# Editing a nanobody against a Bradyrhizobium AMP-binding enzyme

The target is an AMP-binding enzyme from Bradyrhizobium septentrionale, possibly a single domain of it.

Target sequence: MLLRHPAIAACAIYPLPSELGEDEVAAAVQLRPGHALEAIDVVKHCEGQIAHFAIPRFVRIVTEMPLTENGKIRKVVLRDAGMTADIWDREAAGYKPRR

Its site comprises two loop segments, His5 to Ala7 and Pro33 to Glu38, along with strand residues Leu31 and Ile61 and helix residues Ile40 and Asp41.

The binder is a 125-residue nanobody, which starts as: QVQLVESGGGSVQAGGSLRLSCAASGSISSFFAMGWFRQAPGKEREGVAALTTNGRFTYYADSVKGRFTVSLDNAKNTVYLQMNSLKPEDTALYYCAATRRRYGILYLPSSYDYWGQGTQVTVSA

Backbone model:
């Protein structure tokens, strides 16, 4: 819904607790076949597209989205997976989104 | 300034194998993606195989899946195309290409800024 980029086939925004236990904005992003886009550039795309507080701290580029039988994204699966090793954390990387 | 130099082209009978190499004049880690394209006479240039230099994204054309493998060697600043089970329809001029842009459509020639001179691959029946 929020992320319109030519490379992105599907996107899900979900809460993910930080190391301090507070929920942070996370995005799971599935790319279209043949497209390549890095997690930092997902965040850069959000700059100027959505409000600063909604820009994800955590980005996960996924091969496949967990879907219901109706094709809706199962965000509970993403949340229950937690802090997986493929998650990129922009704060750990030292990147601050532009206003 | 960037130079890409292809080698390894030649003539081979159908069913054979060739390995193409593309040596870059600088570090290939400075590129976002590198890939192989081909152009047969009277046809448009088409993407064959490509990958991002960090290894996270790879593309193969449907016509070459399972037969061709693209890879890179950072130490030698070289990208390879291993071509197995070659068919006459694989005959073409093969080009190496690279881009430094942070987003790319790996199969699309317009995504790439740097091109080699091409190396001919001819597959006889």
């Amino acid at each position: 819904m929020l992320l319109r980029h030519p490379a992105i086939a599907a996107c899900a925004i979900y809460p993910l607790p930080s190391e301090l236990g507070e929920d942070e904005v996370a995005a799971a992003v599935q790319l279209r076949p043949g497209h390549a886009l890095e997690a930092i550039d997902v965040v850069k795309h959000c700059e100027g597209q959505i409000a600063h507080f909604a820009i994800p701290r955590f980005v996960r580029i996924v091969t496949e989205m967990p879907l219901t039988e109706n094709g809706k994204i199962r965000k509970v699966v993403l949340r229950d997976a937690g802090m997986t090793a493929d998650i990129w954390d922009r704060e750990a990387a030292g990147y601050k989104p532009r206003r | 300034q960037v130079q890409l130099v292809e080698s390894g082209g030649g003539s081979v009978q159908a069913g054979g194998s060739l390995r193409l190499s593309c040596a870059a004049s600088g570090s290939i880690s400075s590129f976002f993606a590198m890939g192989w394209f081909r152009q047969a006479p009277g046809k448009e240039r088409e993407g064959v195989a490509a990958l991002t230099t960090n290894g996270r994204f790879t593309y193969y054309a449907d016509s070459v899946k399972g037969r061709f493998t693209v890879s890179l060697d950072n130490a030698k600043n070289t990208v390879y195309l291993q071509m197995n089970s070659l068919k006459p329809e694989d005959t073409a001029l093969y080009y190496c290409a690279a881009t430094r842009r942070r987003y790319g459509i790996l199969y699309l020639p317009s995504s790439y800024d740097y091109w080699g001179q091409g190396t001919q691959v001819t597959v006889s029946a």

Numbering runs sequentially along each chain rather than following an antibody scheme. All structures and changes in binding are computational predictions, unconfirmed by measurement. Each mutant is made from, and compared with, the best design so far, called the working design.

## Leu106Ile

The prediction for Leu106Ile is impaired binding. In CDR3, Leu106 rests against target Ala36 and makes a backbone hydrogen bond with target Gly34. The mutant has no reliable pose, and branching close to the backbone may disturb this pairing. Leucine stays.

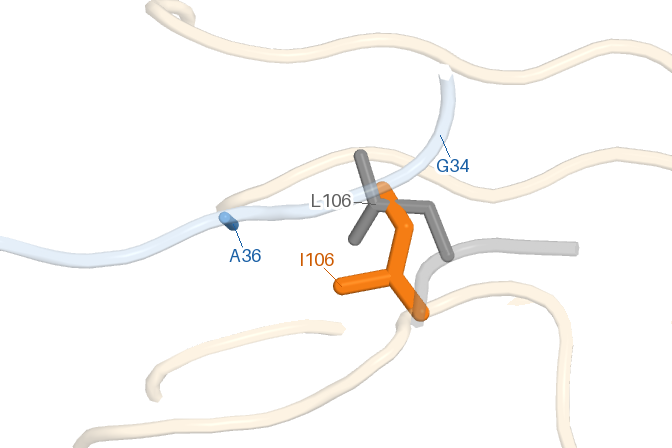
Leu106Ile beside target Gly34 and Ala36, with the old side chain gray, the new one orange and target residues blue. In every panel, a dashed line is a polar contact in that particular model; only those that persist from model to model count as bonds in the text.

## Phe57Pro + Ile105Leu

Against the working design, Phe57Pro + Ile105Leu is computed to be worse and is dropped. Phe57 in CDR2 covers target Leu31, Ala36, Leu37 and Ile61, while Ile105 in CDR3 leans on target His35. The new arrangement is uncertain, and either edit could be responsible.

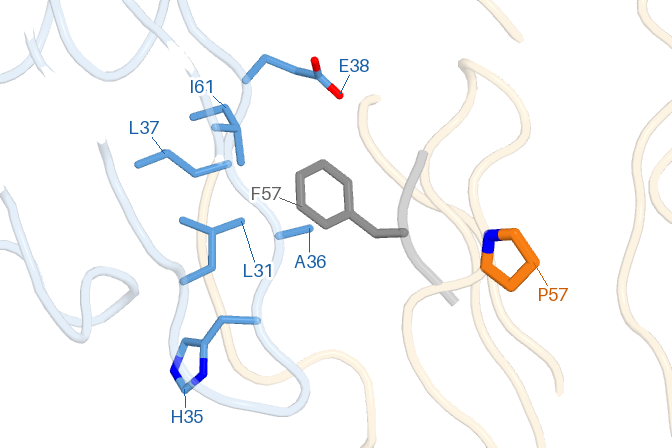
Phe57Pro with target Leu31, Ala36, Leu37 and Ile61.

## Phe57Val

For Phe57Val, the modelled verdict is unfavorable. No convincing pose emerges, but valine, though hydrophobic, is probably too short to span the nonpolar target patch under the ring. Phenylalanine stays.

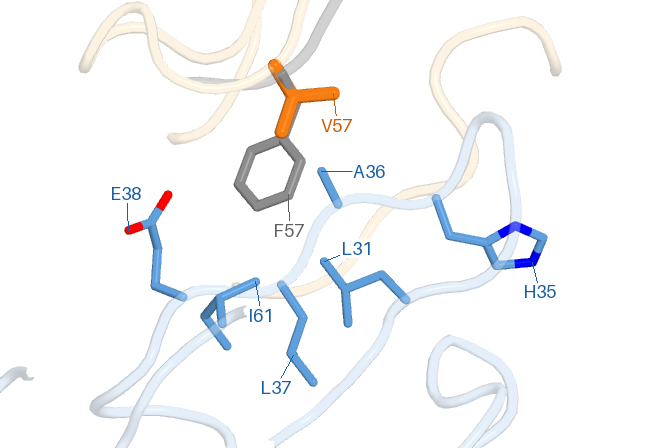
Phe57Val with target Leu31, Ala36, Leu37 and Ile61.

## Tyr103Val + Tyr107Arg

In the Tyr103Val + Tyr107Arg mutant, predicted recognition is poorer, so both CDR3 tyrosines stay. Tyr103 lies against target His5, Pro6, Ala7 and His35, hydrogen bonding to the last, and Tyr107 covers target Gly34. Losing either ring could matter, but the new contacts cannot be assigned.

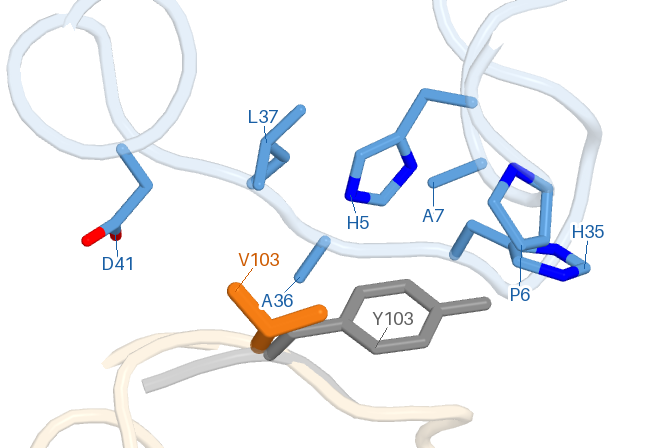
Tyr103Val with target His5, Pro6, Ala7 and His35.

## Asn54Tyr + Tyr103Val

Modelling Asn54Tyr + Tyr103Val gives impaired binding, and neither edit is kept. The binder again loses the Tyr103 ring, now along with the CDR2 amide that hydrogen bonds to target Glu38. No dependable pose results, and the two effects cannot be separated.

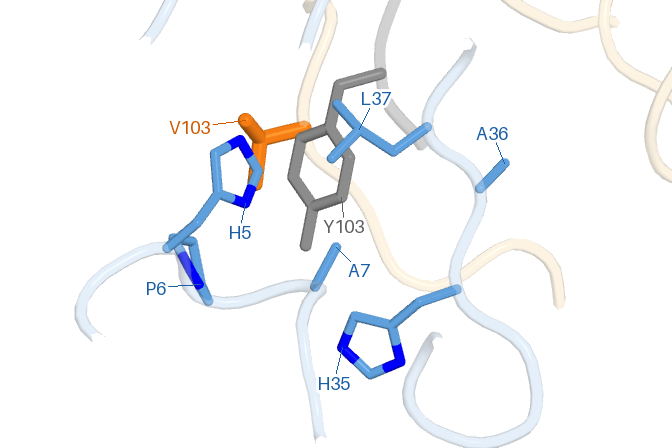
Tyr103Val beside target His5 to Ala7 and His35 to Leu37.

## Tyr103Asp + Gly104Val

Tyr103Asp + Gly104Val is computed to be better than the working design and replaces it. Binder Asp103 gives up tyrosine's packing and hydrogen bond, only grazing target His5, Ala36 and Leu37. Binder Val104 keeps glycine's backbone hydrogen bond with target Ala36. These contacts do not explain the gain, although valine might stiffen CDR3 in a useful shape.

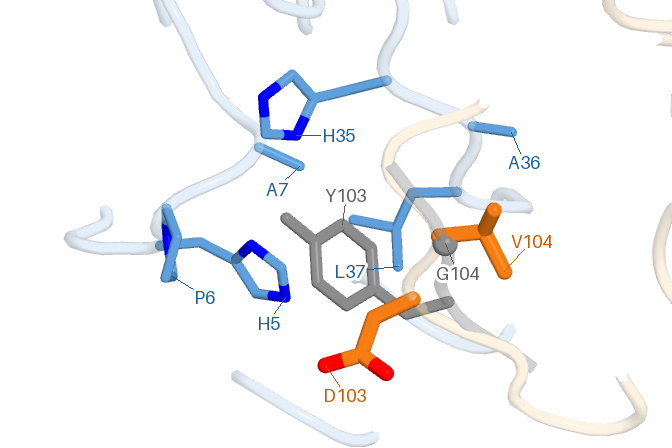
Tyr103Asp + Gly104Val with target His5 to Ala7 and His35 to Leu37.

## Phe32Tyr

For Phe32Tyr, the predicted verdict is favorable, and the edit is carried forward. In the working design, this CDR1 ring sits against target Ala36 and Glu38. Tyrosine preserves that packing and adds a hydrogen bond to Glu38. Its hydroxyl is a good donor for a carboxylate, which likely explains the gain.

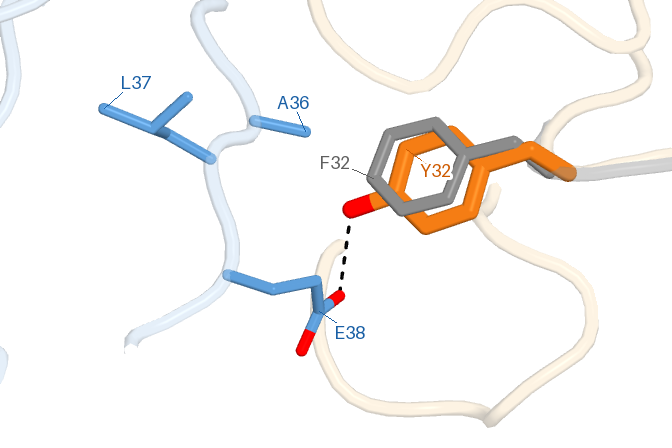
Phe32Tyr with target Ala36, Leu37 and Glu38.

## Leu106Arg

In the Leu106Arg mutant, modelled recognition is far poorer. The binder cannot be placed with confidence. A long, charged side chain may fit badly where leucine meets the small target residues Gly34 and Ala36. The edit is discarded.

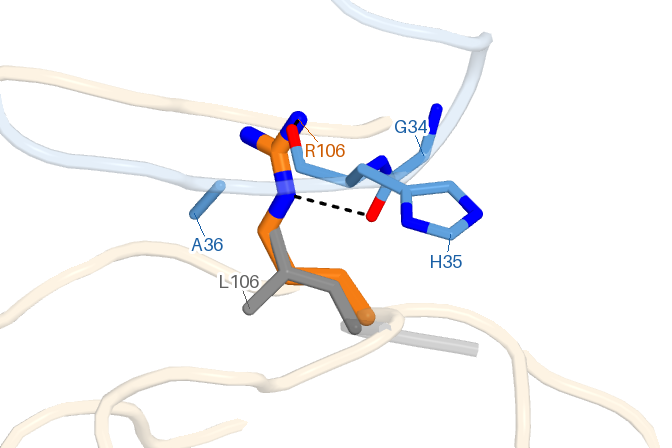
Leu106Arg with target Gly34, His35 and Ala36.

## Thr52Ile + Tyr107Phe

The prediction for Thr52Ile + Tyr107Phe is severely impaired binding, and the pair is dropped. Thr52 in CDR2 only brushes target Ala36, while binder Tyr107 rests on target Gly34. Each edit removes a hydroxyl, but these modest contacts do not explain so large a loss, and the mutant's pose is unresolved.

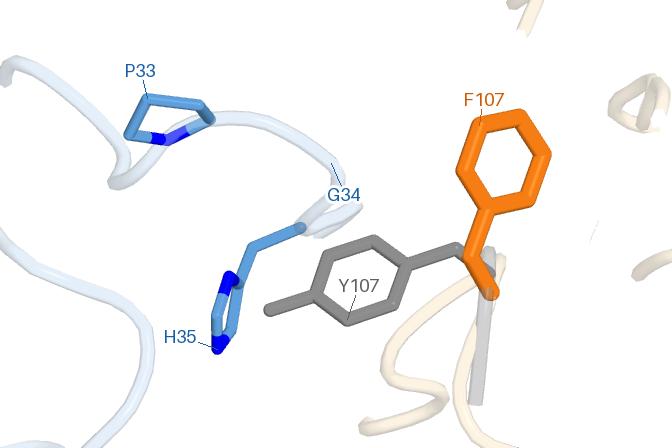
Tyr107Phe, laid onto the earlier design's pose, with target Pro33, Gly34 and His35.

## Ile105Ser + Leu106Ile

Against the working design, Ile105Ser + Leu106Ile is computed to be far worse and is not kept. There is no trustworthy pose. Serine offers less surface than isoleucine to target His35, which may compound the penalty seen earlier for Leu106Ile alone.

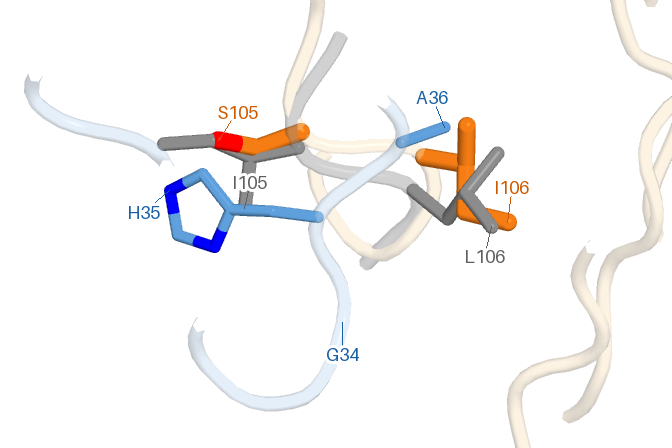
Ile105Ser + Leu106Ile with target Gly34, His35 and Ala36.

## Tyr32Gly + Val104Leu

For Tyr32Gly + Val104Leu, the modelled verdict is strongly unfavorable, and both edits are dropped. Binder Gly32 makes no lasting contact, forfeiting the packing on target Ala36 and Glu38 and the hydrogen bond to Glu38. Binder Leu104 retains the backbone bond to Ala36. Elsewhere, binder Arg102 stops packing against target Asp41 and sits near the like charge of target Lys44. The missing ring is a plausible cause, but it is not isolated.

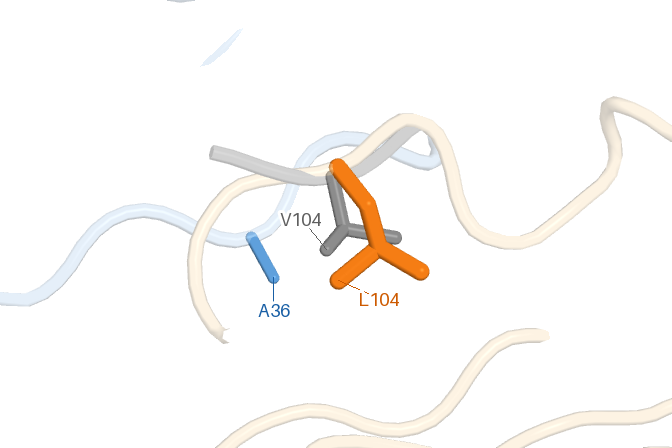
Val104Leu with target Ala36.

## Asp103Tyr + Leu106Gln

In the Asp103Tyr + Leu106Gln mutant, predicted recognition is better, making it the working design. In place of aspartate's glancing contacts, binder Tyr103 regains its packing on target His5, Pro6, Ala7 and His35 and its hydrogen bond to His35. Binder Gln106 keeps the backbone bond to target Gly34 and packs against Gly34 as well as Ala36. Binder Phe57 also picks up contact with target Ile61. The fuller coverage probably helps, though neither edit can claim the gain alone.

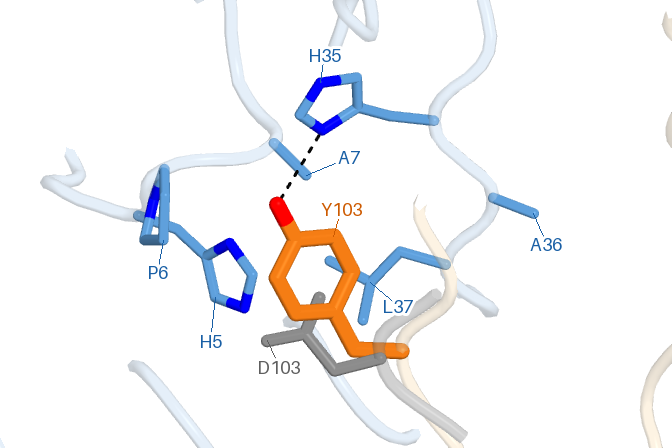
Asp103Tyr with target His5, Pro6, Ala7 and His35.

## Tyr103Ile + Gln106Glu

Modelling Tyr103Ile + Gln106Glu gives severely impaired binding, and the pair is discarded. It removes the ring that bridges the two target loops and puts a charge at the position facing target Gly34 and Ala36. No reliable pose shows which matters more.

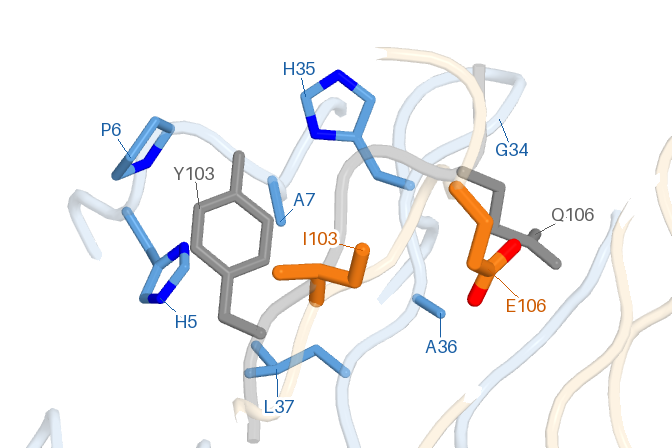
Tyr103Ile + Gln106Glu, laid onto the earlier design's pose, with target His5 to Ala7 and Gly34 to Leu37.

## Tyr103Ile

Against the working design, Tyr103Ile is computed to be far worse, so the previous loss need not involve glutamate. The pose is uncertain, but isoleucine lacks tyrosine's flat face and its hydroxyl for target His35. Since aspartate is tolerated here in an earlier design, a poor fit of the branched side chain may also contribute. Tyrosine stays.

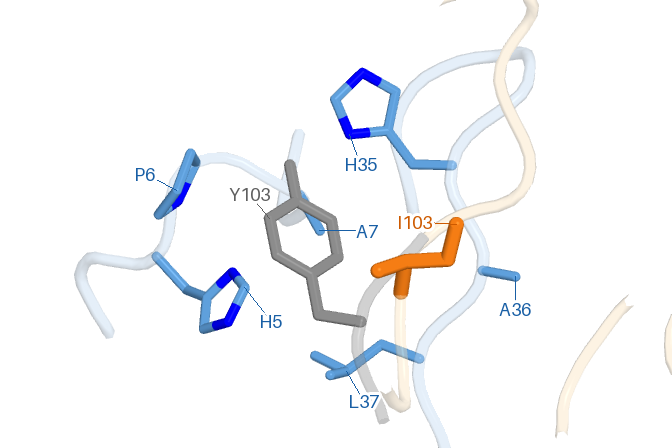
Tyr103Ile, laid onto the earlier design's pose, with target His5, Pro6, Ala7 and His35.

## Asn54Tyr + Arg102Ser

For Asn54Tyr + Arg102Ser, the predicted verdict is strongly unfavorable, and neither edit is kept. Binder Tyr54 lies against target Glu38 without asparagine's hydrogen bond. In CDR3, Ser102 loses arginine's packing and salt bridge with target Asp41, merely skimming it and target Leu37. Both acids lose a polar partner, which likely accounts for the drop.

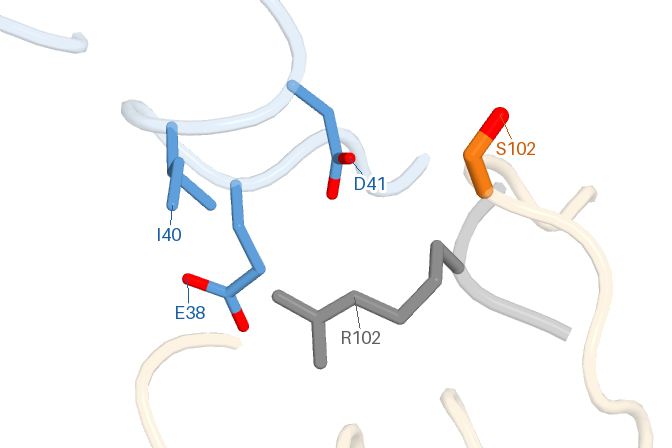
Arg102Ser with target Glu38, Ile40 and Asp41.

## Tyr32Ser + Arg56Ser

In the Tyr32Ser + Arg56Ser mutant, modelled recognition is far poorer, so the working design stands. There, binder Tyr32 hydrogen bonds to target Glu38 and the backbone of target Leu37, while Arg56 in CDR2 forms a salt bridge with Glu38. The mutant has no settled pose. Serines are uncharged and probably too short to replace these links.

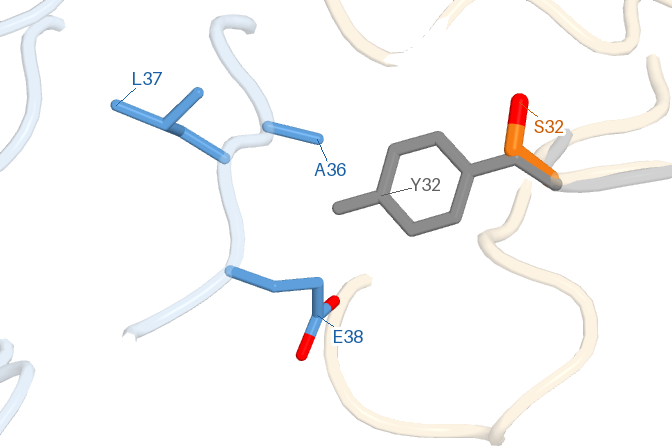
Tyr32Ser, laid onto the earlier design's pose, with target Ala36, Leu37 and Glu38.

## Phe32Tyr + Gly104Val + Leu106Gln

The best design overall carries these three edits. It is predicted to bind far better than the start, with a confidently modelled interface.

Final sequence: QVQLVESGGGSVQAGGSLRLSCAASGSISSFYAMGWFRQAPGKEREGVAALTTNGRFTYYADSVKGRFTVSLDNAKNTVYLQMNSLKPEDTALYYCAATRRRYVIQYLPSSYDYWGQGTQVTVSA

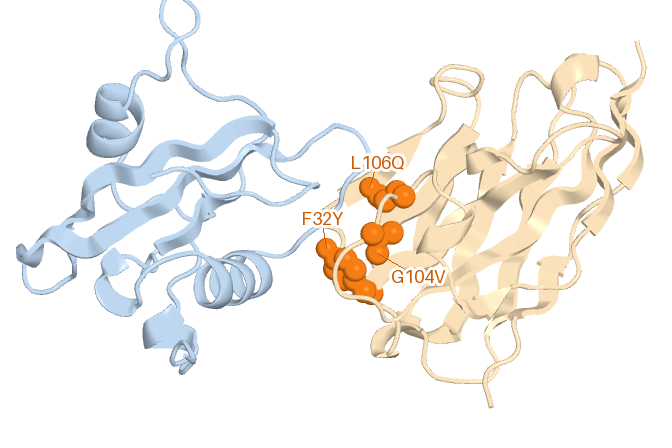
The whole final complex, with the target pale blue, the binder pale orange and side chains that differ from the start as orange spheres.

## What this target wants from a binder

The predictions favor aromatic packing combined with polar partners for the target's acids. Binder Phe57 covers the hydrophobic patch around target Leu37, and binder Tyr103 spans the two loops. Target Glu38 is met by binder Tyr32, Asn54 and Arg56, and target Asp41 by binder Arg102.

They also favor CDR3 backbone pairing with target Ala36 and Gly34, supplied by Val104 and Gln106, although each of these residues arrives with a second edit. Binder Ile105 and Tyr107 add packing alongside.

The clearest things to avoid in the binder are valine at 57, isoleucine at 103, and isoleucine or arginine at 106. Paired edits that put small side chains at 32, 56, 102 or 105 are also predicted to weaken binding sharply.